# Fitting a minibinder to a CYTH domain-containing protein

A tryptophan stands out on one strand of our target, a CYTH domain-containing protein. The site around it spans strands, loops and a helix, and faces a 78-residue helical minibinder.

Target sequence: MAQEIERKFLVVDDSYKQEAYSQSRIVQGYICSARGRTVRVRIRGDKGYLTIKGASNASGMSRYEWEKEISLQEAEELMKLCEPGVIDKTRYLVKSGKHTFEIDEFYGDNEGLVVAEVELKYEDESYEKPHFIGQEVTGDVRYYNSSLMKTPFCRWETL

Starting binder: MTPEELRRKLFEYFARENPEERYLRIYGPMEKLEESVEDAKDSGELPPEDARVLSNKIEIFLEIIESAYEEMEELARQ

Predicted starting complex, target first:
């Protein structure tokens, strides 16, 4: 089953940088985004990825996800089809019990935003929160990467 | 980006050296993406409504890609 189940949070400090066992730079764009359904091109390191995401369910935690690795060259060419702008961020990985938290630090028009996520096997799975985890924002579409392309963080206070 | 803006951008991209190679590098992955959406629908992994929305969008992109390339070829023959 290619179902993605996750919860999203803000963070209260930057201690995740000290706790992370891995980090990677991510640049991505969206070929299309329609009512929460997306086709995304992502470049990470020397590789590219094409991702299809279905709409979120009523709880905001679950959505279909399909992803295929493509060459960096293919990803660079497909980026030309993407909507204007890019998501530019560093993803930090932090272990917490049997789960991994992904903490994304955004740049550019989203500078100042940090969003943490944890992927779960089912929606009511218990998990351990690292101490840097703050307010939960699961289902708040403003924090979706595709939404941040259209209404970036730098504009939220002028709305 | 509007369909017209995308079409113009693709036309300019194709009007450079090695136009057929540039076309295949864009069209090929998009065509495989469409196939993947249909496969995910047929397997039951992707809900039919999500598949329909995504396929419609992908097909529009494929049509724009084809149209921009055909226009470039037409003008190159003049």
């Amino acid at each position: 089953m290619a179902q993605e189940i996750e919860r999203k949070f803000l963070v209260v400090d930057d201690s995740y940088k000290q706790e992370a066992y891995s980090q990677s730079r991510i640049v991505q764009g969206y070929i299309c985004s329609a009512r929460g359904r997306t086709v995304r091109v992502r470049i990470r390191g020397d590789k590219g990825y094409l991702t299809i995401k279905g709409a979120s369910n009523a709880s905001g935690m679950s959505r279909y996800e399909w992803e295929k690795e493509i060459s960096l060259q293919e990803a660079e060419e497909l980026m030309k089809l993407c909507e204007p702008g890019v998501i530019d961020k560093t993803r930090y990985l932090v272990k917490s019990g049997k789960h991994t938290f992904e903490i994304d630090e955004f740049y550019g028009d989203n500078e100042g935003l940090v969003v943490a996520e944890v992927e779960l096997k089912y929606e009511d799975e218990s998990y351990e929160k690292p101490h840097f985890i703050g307010q939960e924002v699961t289902g708040d579409v403003r924090y979706y990467n595709s939404s941040l392309m259209k209404t970036p963080f730098c504009r939220w206070e002028t709305l | 980006m509007t369909p017209e803006e995308l079409r113009r951008k693709l036309f300019e991209y194709f009007a450079r050296e090695n136009p057929e190679e540039r076309y295949l590098r864009i069209y090929g992955p998009m065509e495989k993406l469409e196939e993947s959406v249909e496969d995910a629908k047929d397997s039951g992994e992707l809900p039919p409504e999500d598949a329909r929305v995504l396929s419609n969008k992908i097909e529009i992109f494929l049509e724009i890609i084809e149209s921009a390339y055909e226009e470039m070829e037409e003008l190159a023959r003049q």

Every structure and outcome here comes from computational prediction, with nothing measured at the bench. Each variant mutates the binder and is compared with the reference, the best design so far.

## Lysine in place of Ile26

Ile26, in binder helix 2, touches the target's Glu77 and Leu81. Should lysine here bind worse? Yes, the prediction is worse than the reference. No reliable pose emerges, perhaps because a charge sits poorly against Leu81.

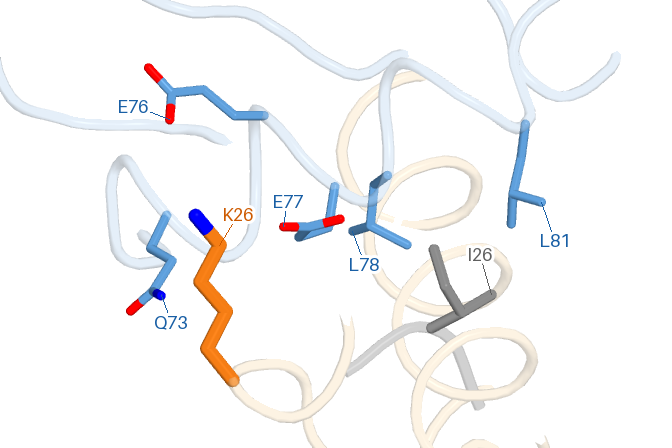
Lysine (orange) in place of Ile26 (gray), overlaid on the reference pose, with target Glu77, Leu78 and Leu81 in blue. Here and below, any dashes link polar atoms that lie close in one sampled model; the description keeps to bonds found in a majority of the models.

## Aspartate in place of Leu33

Leu33, also in helix 2, meets the target's Val39, Ile52 and Trp66. Does predicted binding drop with aspartate? It does. The binder's placement becomes uncertain, plausibly because these hydrophobic neighbors cannot compensate for burying a carboxylate.

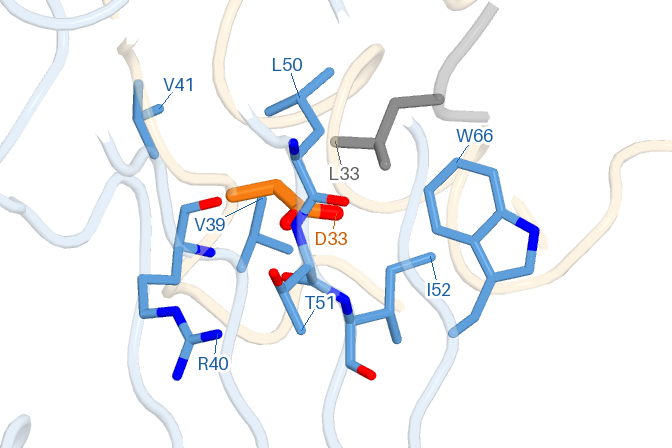
Aspartate in place of Leu33, overlaid on the reference pose near target Val39, Ile52 and Trp66.

## Glutamate in place of Ser36

One turn along, Ser36 lies against target Trp66. With glutamate, is modelled binding up, down or flat? Down. There is no dependable pose, though a long, charged side chain may crowd the ring.

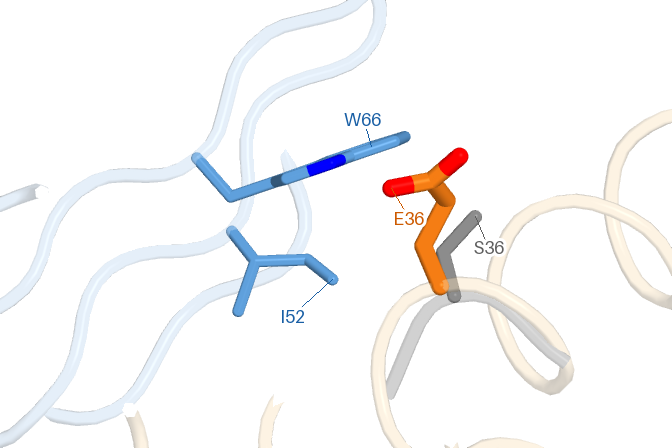
Glutamate in place of Ser36, overlaid on the reference pose near target Ile52 and Trp66.

## Glutamate in place of Val37

Next door, Val37 touches target Ile52. Is glutamate likely to strengthen binding? No, it is predicted to weaken it. The complex is left uncertain, probably because a charge replaces a hydrophobic contact.

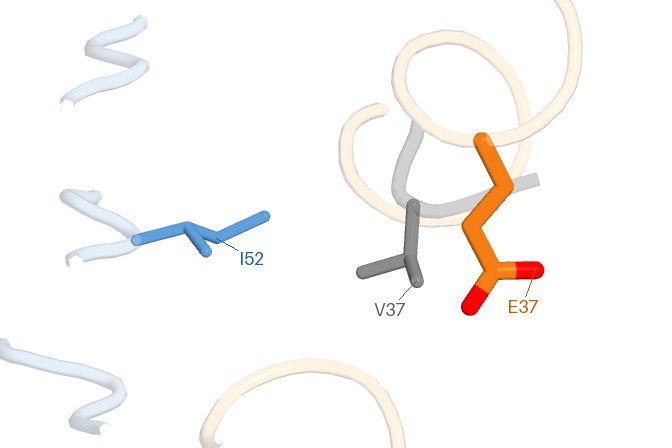
Glutamate in place of Val37, overlaid on the reference pose near target Ile52.

## Tyrosine in place of Leu33

Return to Leu33, among target Val39, Ile52 and Trp66. Any binding penalty from tyrosine? Yes, a computed penalty. No convincing arrangement appears, and the ring may be too bulky.

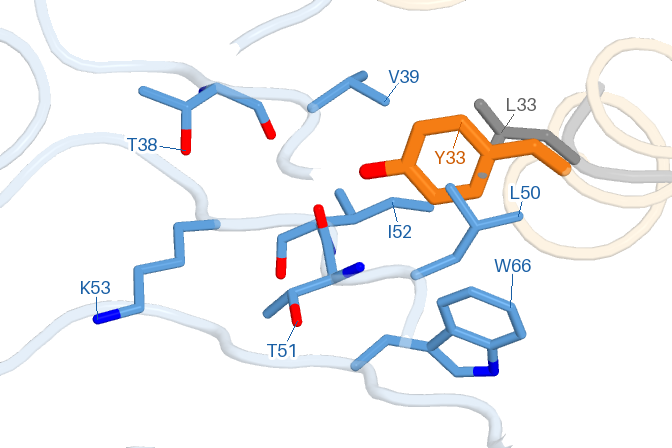
Tyrosine in place of Leu33, overlaid on the reference pose near target Val39, Ile52 and Trp66.

## Aspartate in place of Arg25

Arg25, in helix 2, contacts target Gln73. Should we expect worse binding with aspartate? Yes, we should. The pose is unresolved, but repulsion from the target's nearby Glu74 and Glu77 is plausible.

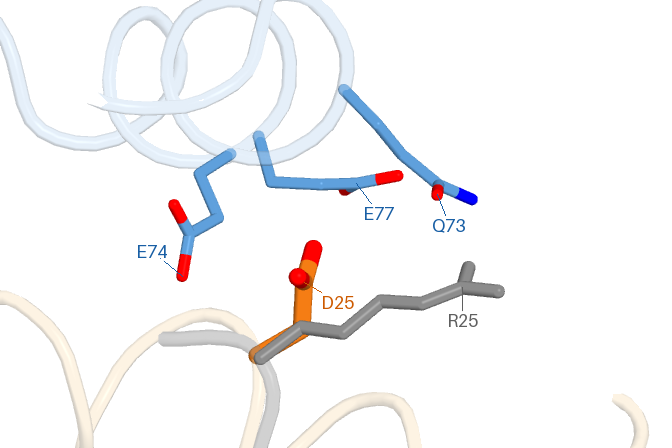
Aspartate in place of Arg25, overlaid on the reference pose near target Gln73, Glu74 and Glu77.

## Arginine in place of Lys57

Lys57, in helix 3, rests against target Cys32. Does predicted binding drop with arginine? No, it climbs, and this variant becomes the reference. Arginine touches the same cysteine, so the contacts leave the gain unexplained.

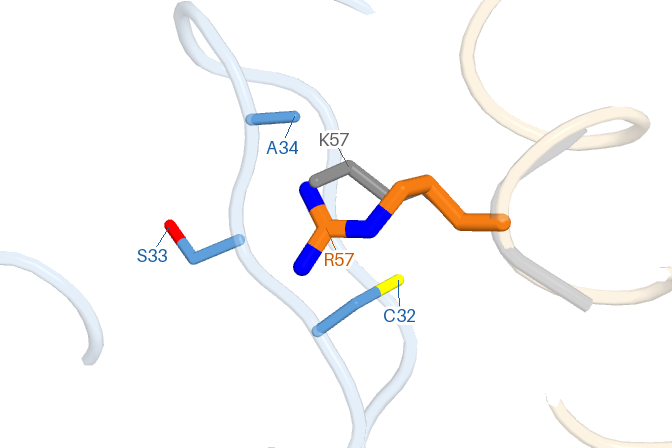
Arginine in place of Lys57, beside target Cys32, Ser33 and Ala34.

## Lysine in place of Phe61

Phe61, in helix 3, touches target Ile31 and Leu81. Up, down or flat with lysine? Predicted binding goes far up, and the mutation joins Arg57 in the reference.

Lys61 still touches Ile31, hydrogen-bonds to the backbones of Ile31 and Leu81, and forms a salt bridge with target Glu83. Its amine probably satisfies polar groups that phenylalanine cannot. Elsewhere, binder Arg57 reaches target Ala34, while binder Arg25 leaves Gln73.

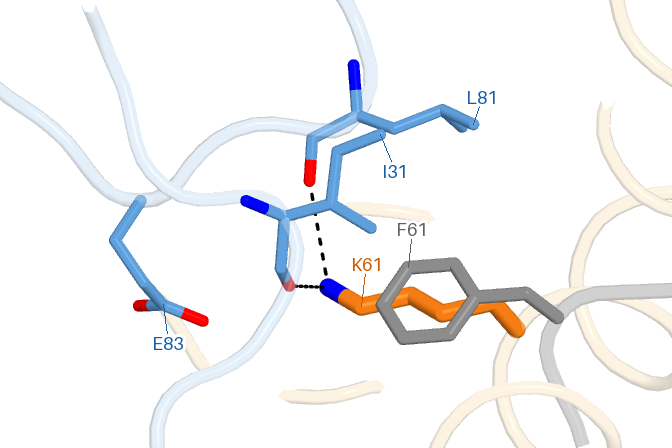
Lysine in place of Phe61, beside target Ile31, Leu81 and Glu83.

## Phenylalanine in place of Leu46

Leu46, in a binder loop, leans on target Tyr64. Is phenylalanine likely to strengthen binding? No, modelled binding weakens. The ring adds target Met1 and Ile52, and other contacts form nearby, but binder Ala40 and Glu45 lose Tyr64, and Lys61 loses its salt bridge. Accommodating the ring apparently costs more than it earns.

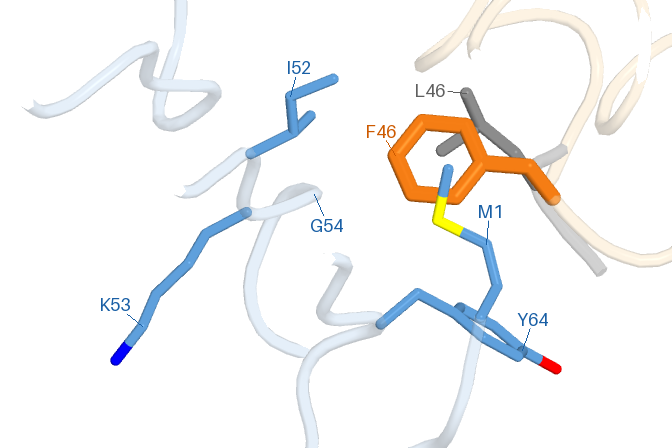
Phenylalanine in place of Leu46, beside target Met1, Ile52 and Tyr64.

## Glutamate in place of Lys61

Lys61 bonds to the target's backbone and Glu83. Any penalty from glutamate? Yes, a large one is predicted. Glutamate retains only the Ile31 contact, and binder Arg57 loses Ala34. A carboxylate cannot donate those hydrogen bonds and probably repels Glu83.

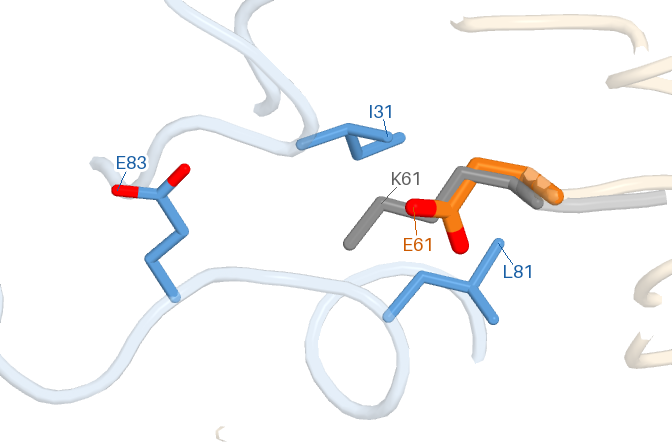
Glutamate in place of Lys61, beside target Ile31, Leu81 and Glu83.

## Tyrosine in place of Leu46

Consider Leu46 again, against target Tyr64. Should tyrosine bind worse? Yes, far worse by prediction. It touches Tyr64 and target Gly54, and binder Arg25 regains Gln73, but hydrogen bonds from binder Met1 to target Glu83 and binder Asp50 to target Ala55 disappear, as does a contact with target Thr38. A ring here seems to unsettle the wider interface.

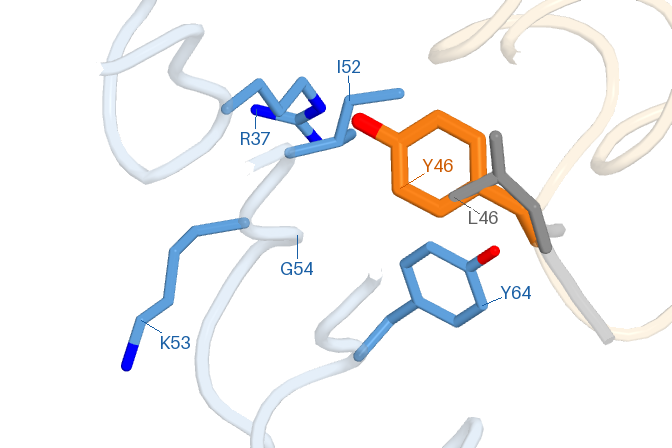
Tyrosine in place of Leu46, beside target Gly54 and Tyr64.

## Phenylalanine in place of Leu33

In the reference, Leu33 nestles among target Val39, Leu50, Ile52 and Trp66. Does computed binding drop with phenylalanine? Yes, it drops. Those neighbors remain, but binder Arg57 loses Ala34 and Lys61 loses its hydrogen bond to Ile31. Alongside aspartate and tyrosine, this suggests that shape matters as well as hydrophobicity.

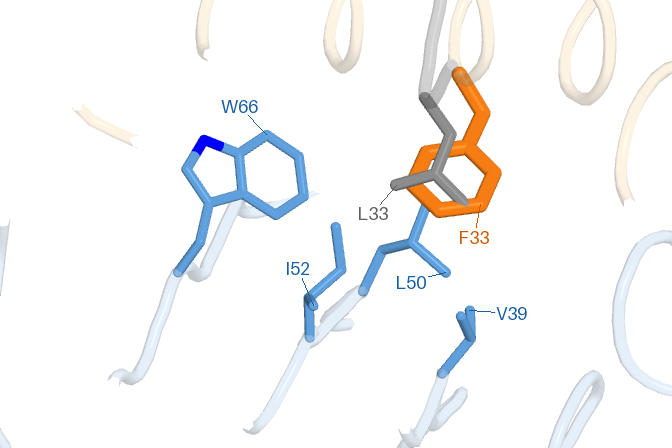
Phenylalanine in place of Leu33, beside target Val39, Leu50, Ile52 and Trp66.

## Histidine in place of Lys61

Lys61 links target Ile31, Leu81 and Glu83. Where does histidine send predicted binding: up, down or nowhere? Far down. The pose shifts, and histidine touches only Ile31. Shorter and mostly neutral, it presumably lacks lysine's reach and charge.

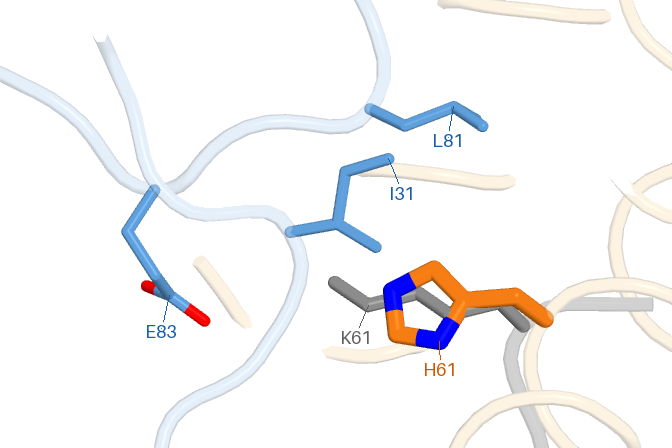
Histidine in place of Lys61, beside target Ile31, Leu81 and Glu83.

## Glutamate in place of Asp50

Asp50, in helix 3, forms a salt bridge with target Arg37 and a hydrogen bond to the backbone of target Ala55. Is glutamate likely to strengthen binding? No, it is predicted to weaken it greatly. The binder sits differently, and glutamate finds no lasting partner. With the charge unchanged, the extra length is the likely cause.

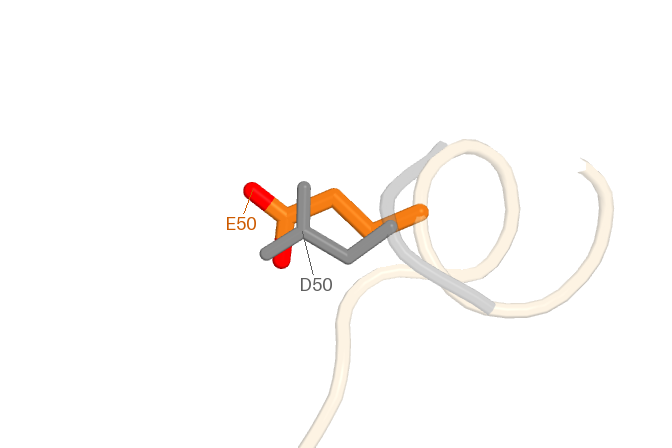
Glutamate in place of Asp50, with the old binder overlaid on the new pose and no target residue close enough to draw.

## Isoleucine in place of Glu45

Glu45, in the binder loop, lies against target Tyr64. Any penalty from isoleucine? Yes, a heavy computed one. Isoleucine touches target Ala2 instead, while binder Leu33 loses Trp66 and Ala40 loses Tyr64. The branched side chain may reshape the loop, pulling the binder from both rings.

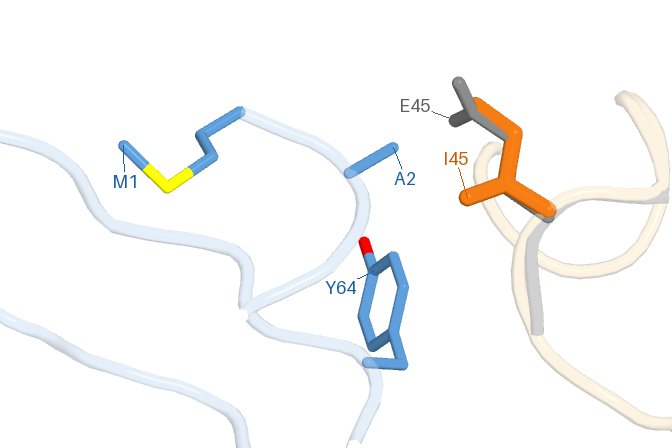
Isoleucine in place of Glu45, beside target Met1, Ala2 and Tyr64.

## Tryptophan in place of Pro29

Pro29, in helix 2, touches target Leu78. Should tryptophan bind worse? No, it is expected to bind better, and the mutation is kept.

The indole spreads across target Leu50, Lys68, Ile70, Glu74 and Leu78, and hydrogen-bonds to Glu74. It probably fills space that proline leaves empty between strands and helix. Binder Glu45 also gains a backbone hydrogen bond to target Gln3, though Arg57 loses Ala34.

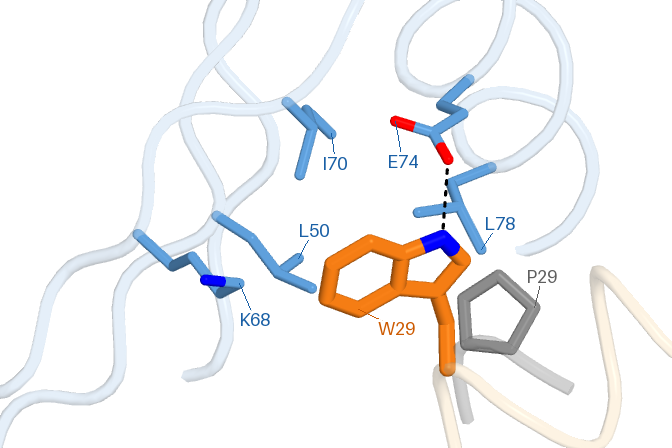
Tryptophan in place of Pro29, beside target Leu50, Lys68, Ile70, Glu74 and Leu78.

## What this target wants

The best design combines tryptophan in place of Pro29, arginine in place of Lys57 and lysine in place of Phe61. It is predicted to bind far better than the start, with a confidently modelled interface.

Final binder: MTPEELRRKLFEYFARENPEERYLRIYGWMEKLEESVEDAKDSGELPPEDARVLSNRIEIKLEIIESAYEEMEELARQ

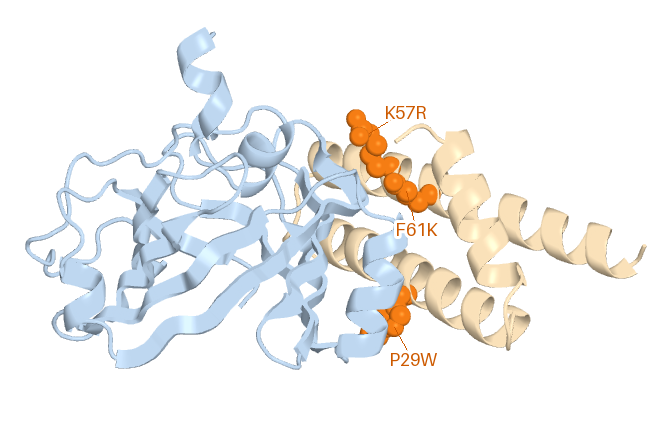
The whole final complex, with the target pale blue, the binder pale orange and the mutated side chains as orange spheres.

Along binder helix 2, the predictions favor a hydrophobic face: isoleucine at 26, a broad tryptophan at 29, leucine at 33 and valine at 37, with a small serine at 36 against target Trp66. In the loop, they favor Glu45 and Leu46 beside target Tyr64.

Around that face, they favor precisely placed charges: lysine at 61 for the target's backbone and Glu83, a short aspartate at 50 for target Arg37, and arginine at 25, which pairs with target Glu77 in the final complex. Arginine is also preferred to lysine at 57.

They argue against charges on the hydrophobic face, aromatic rings at 33 or 46, isoleucine at 45, reversed charges at 25 or 61, and a longer acid at 50.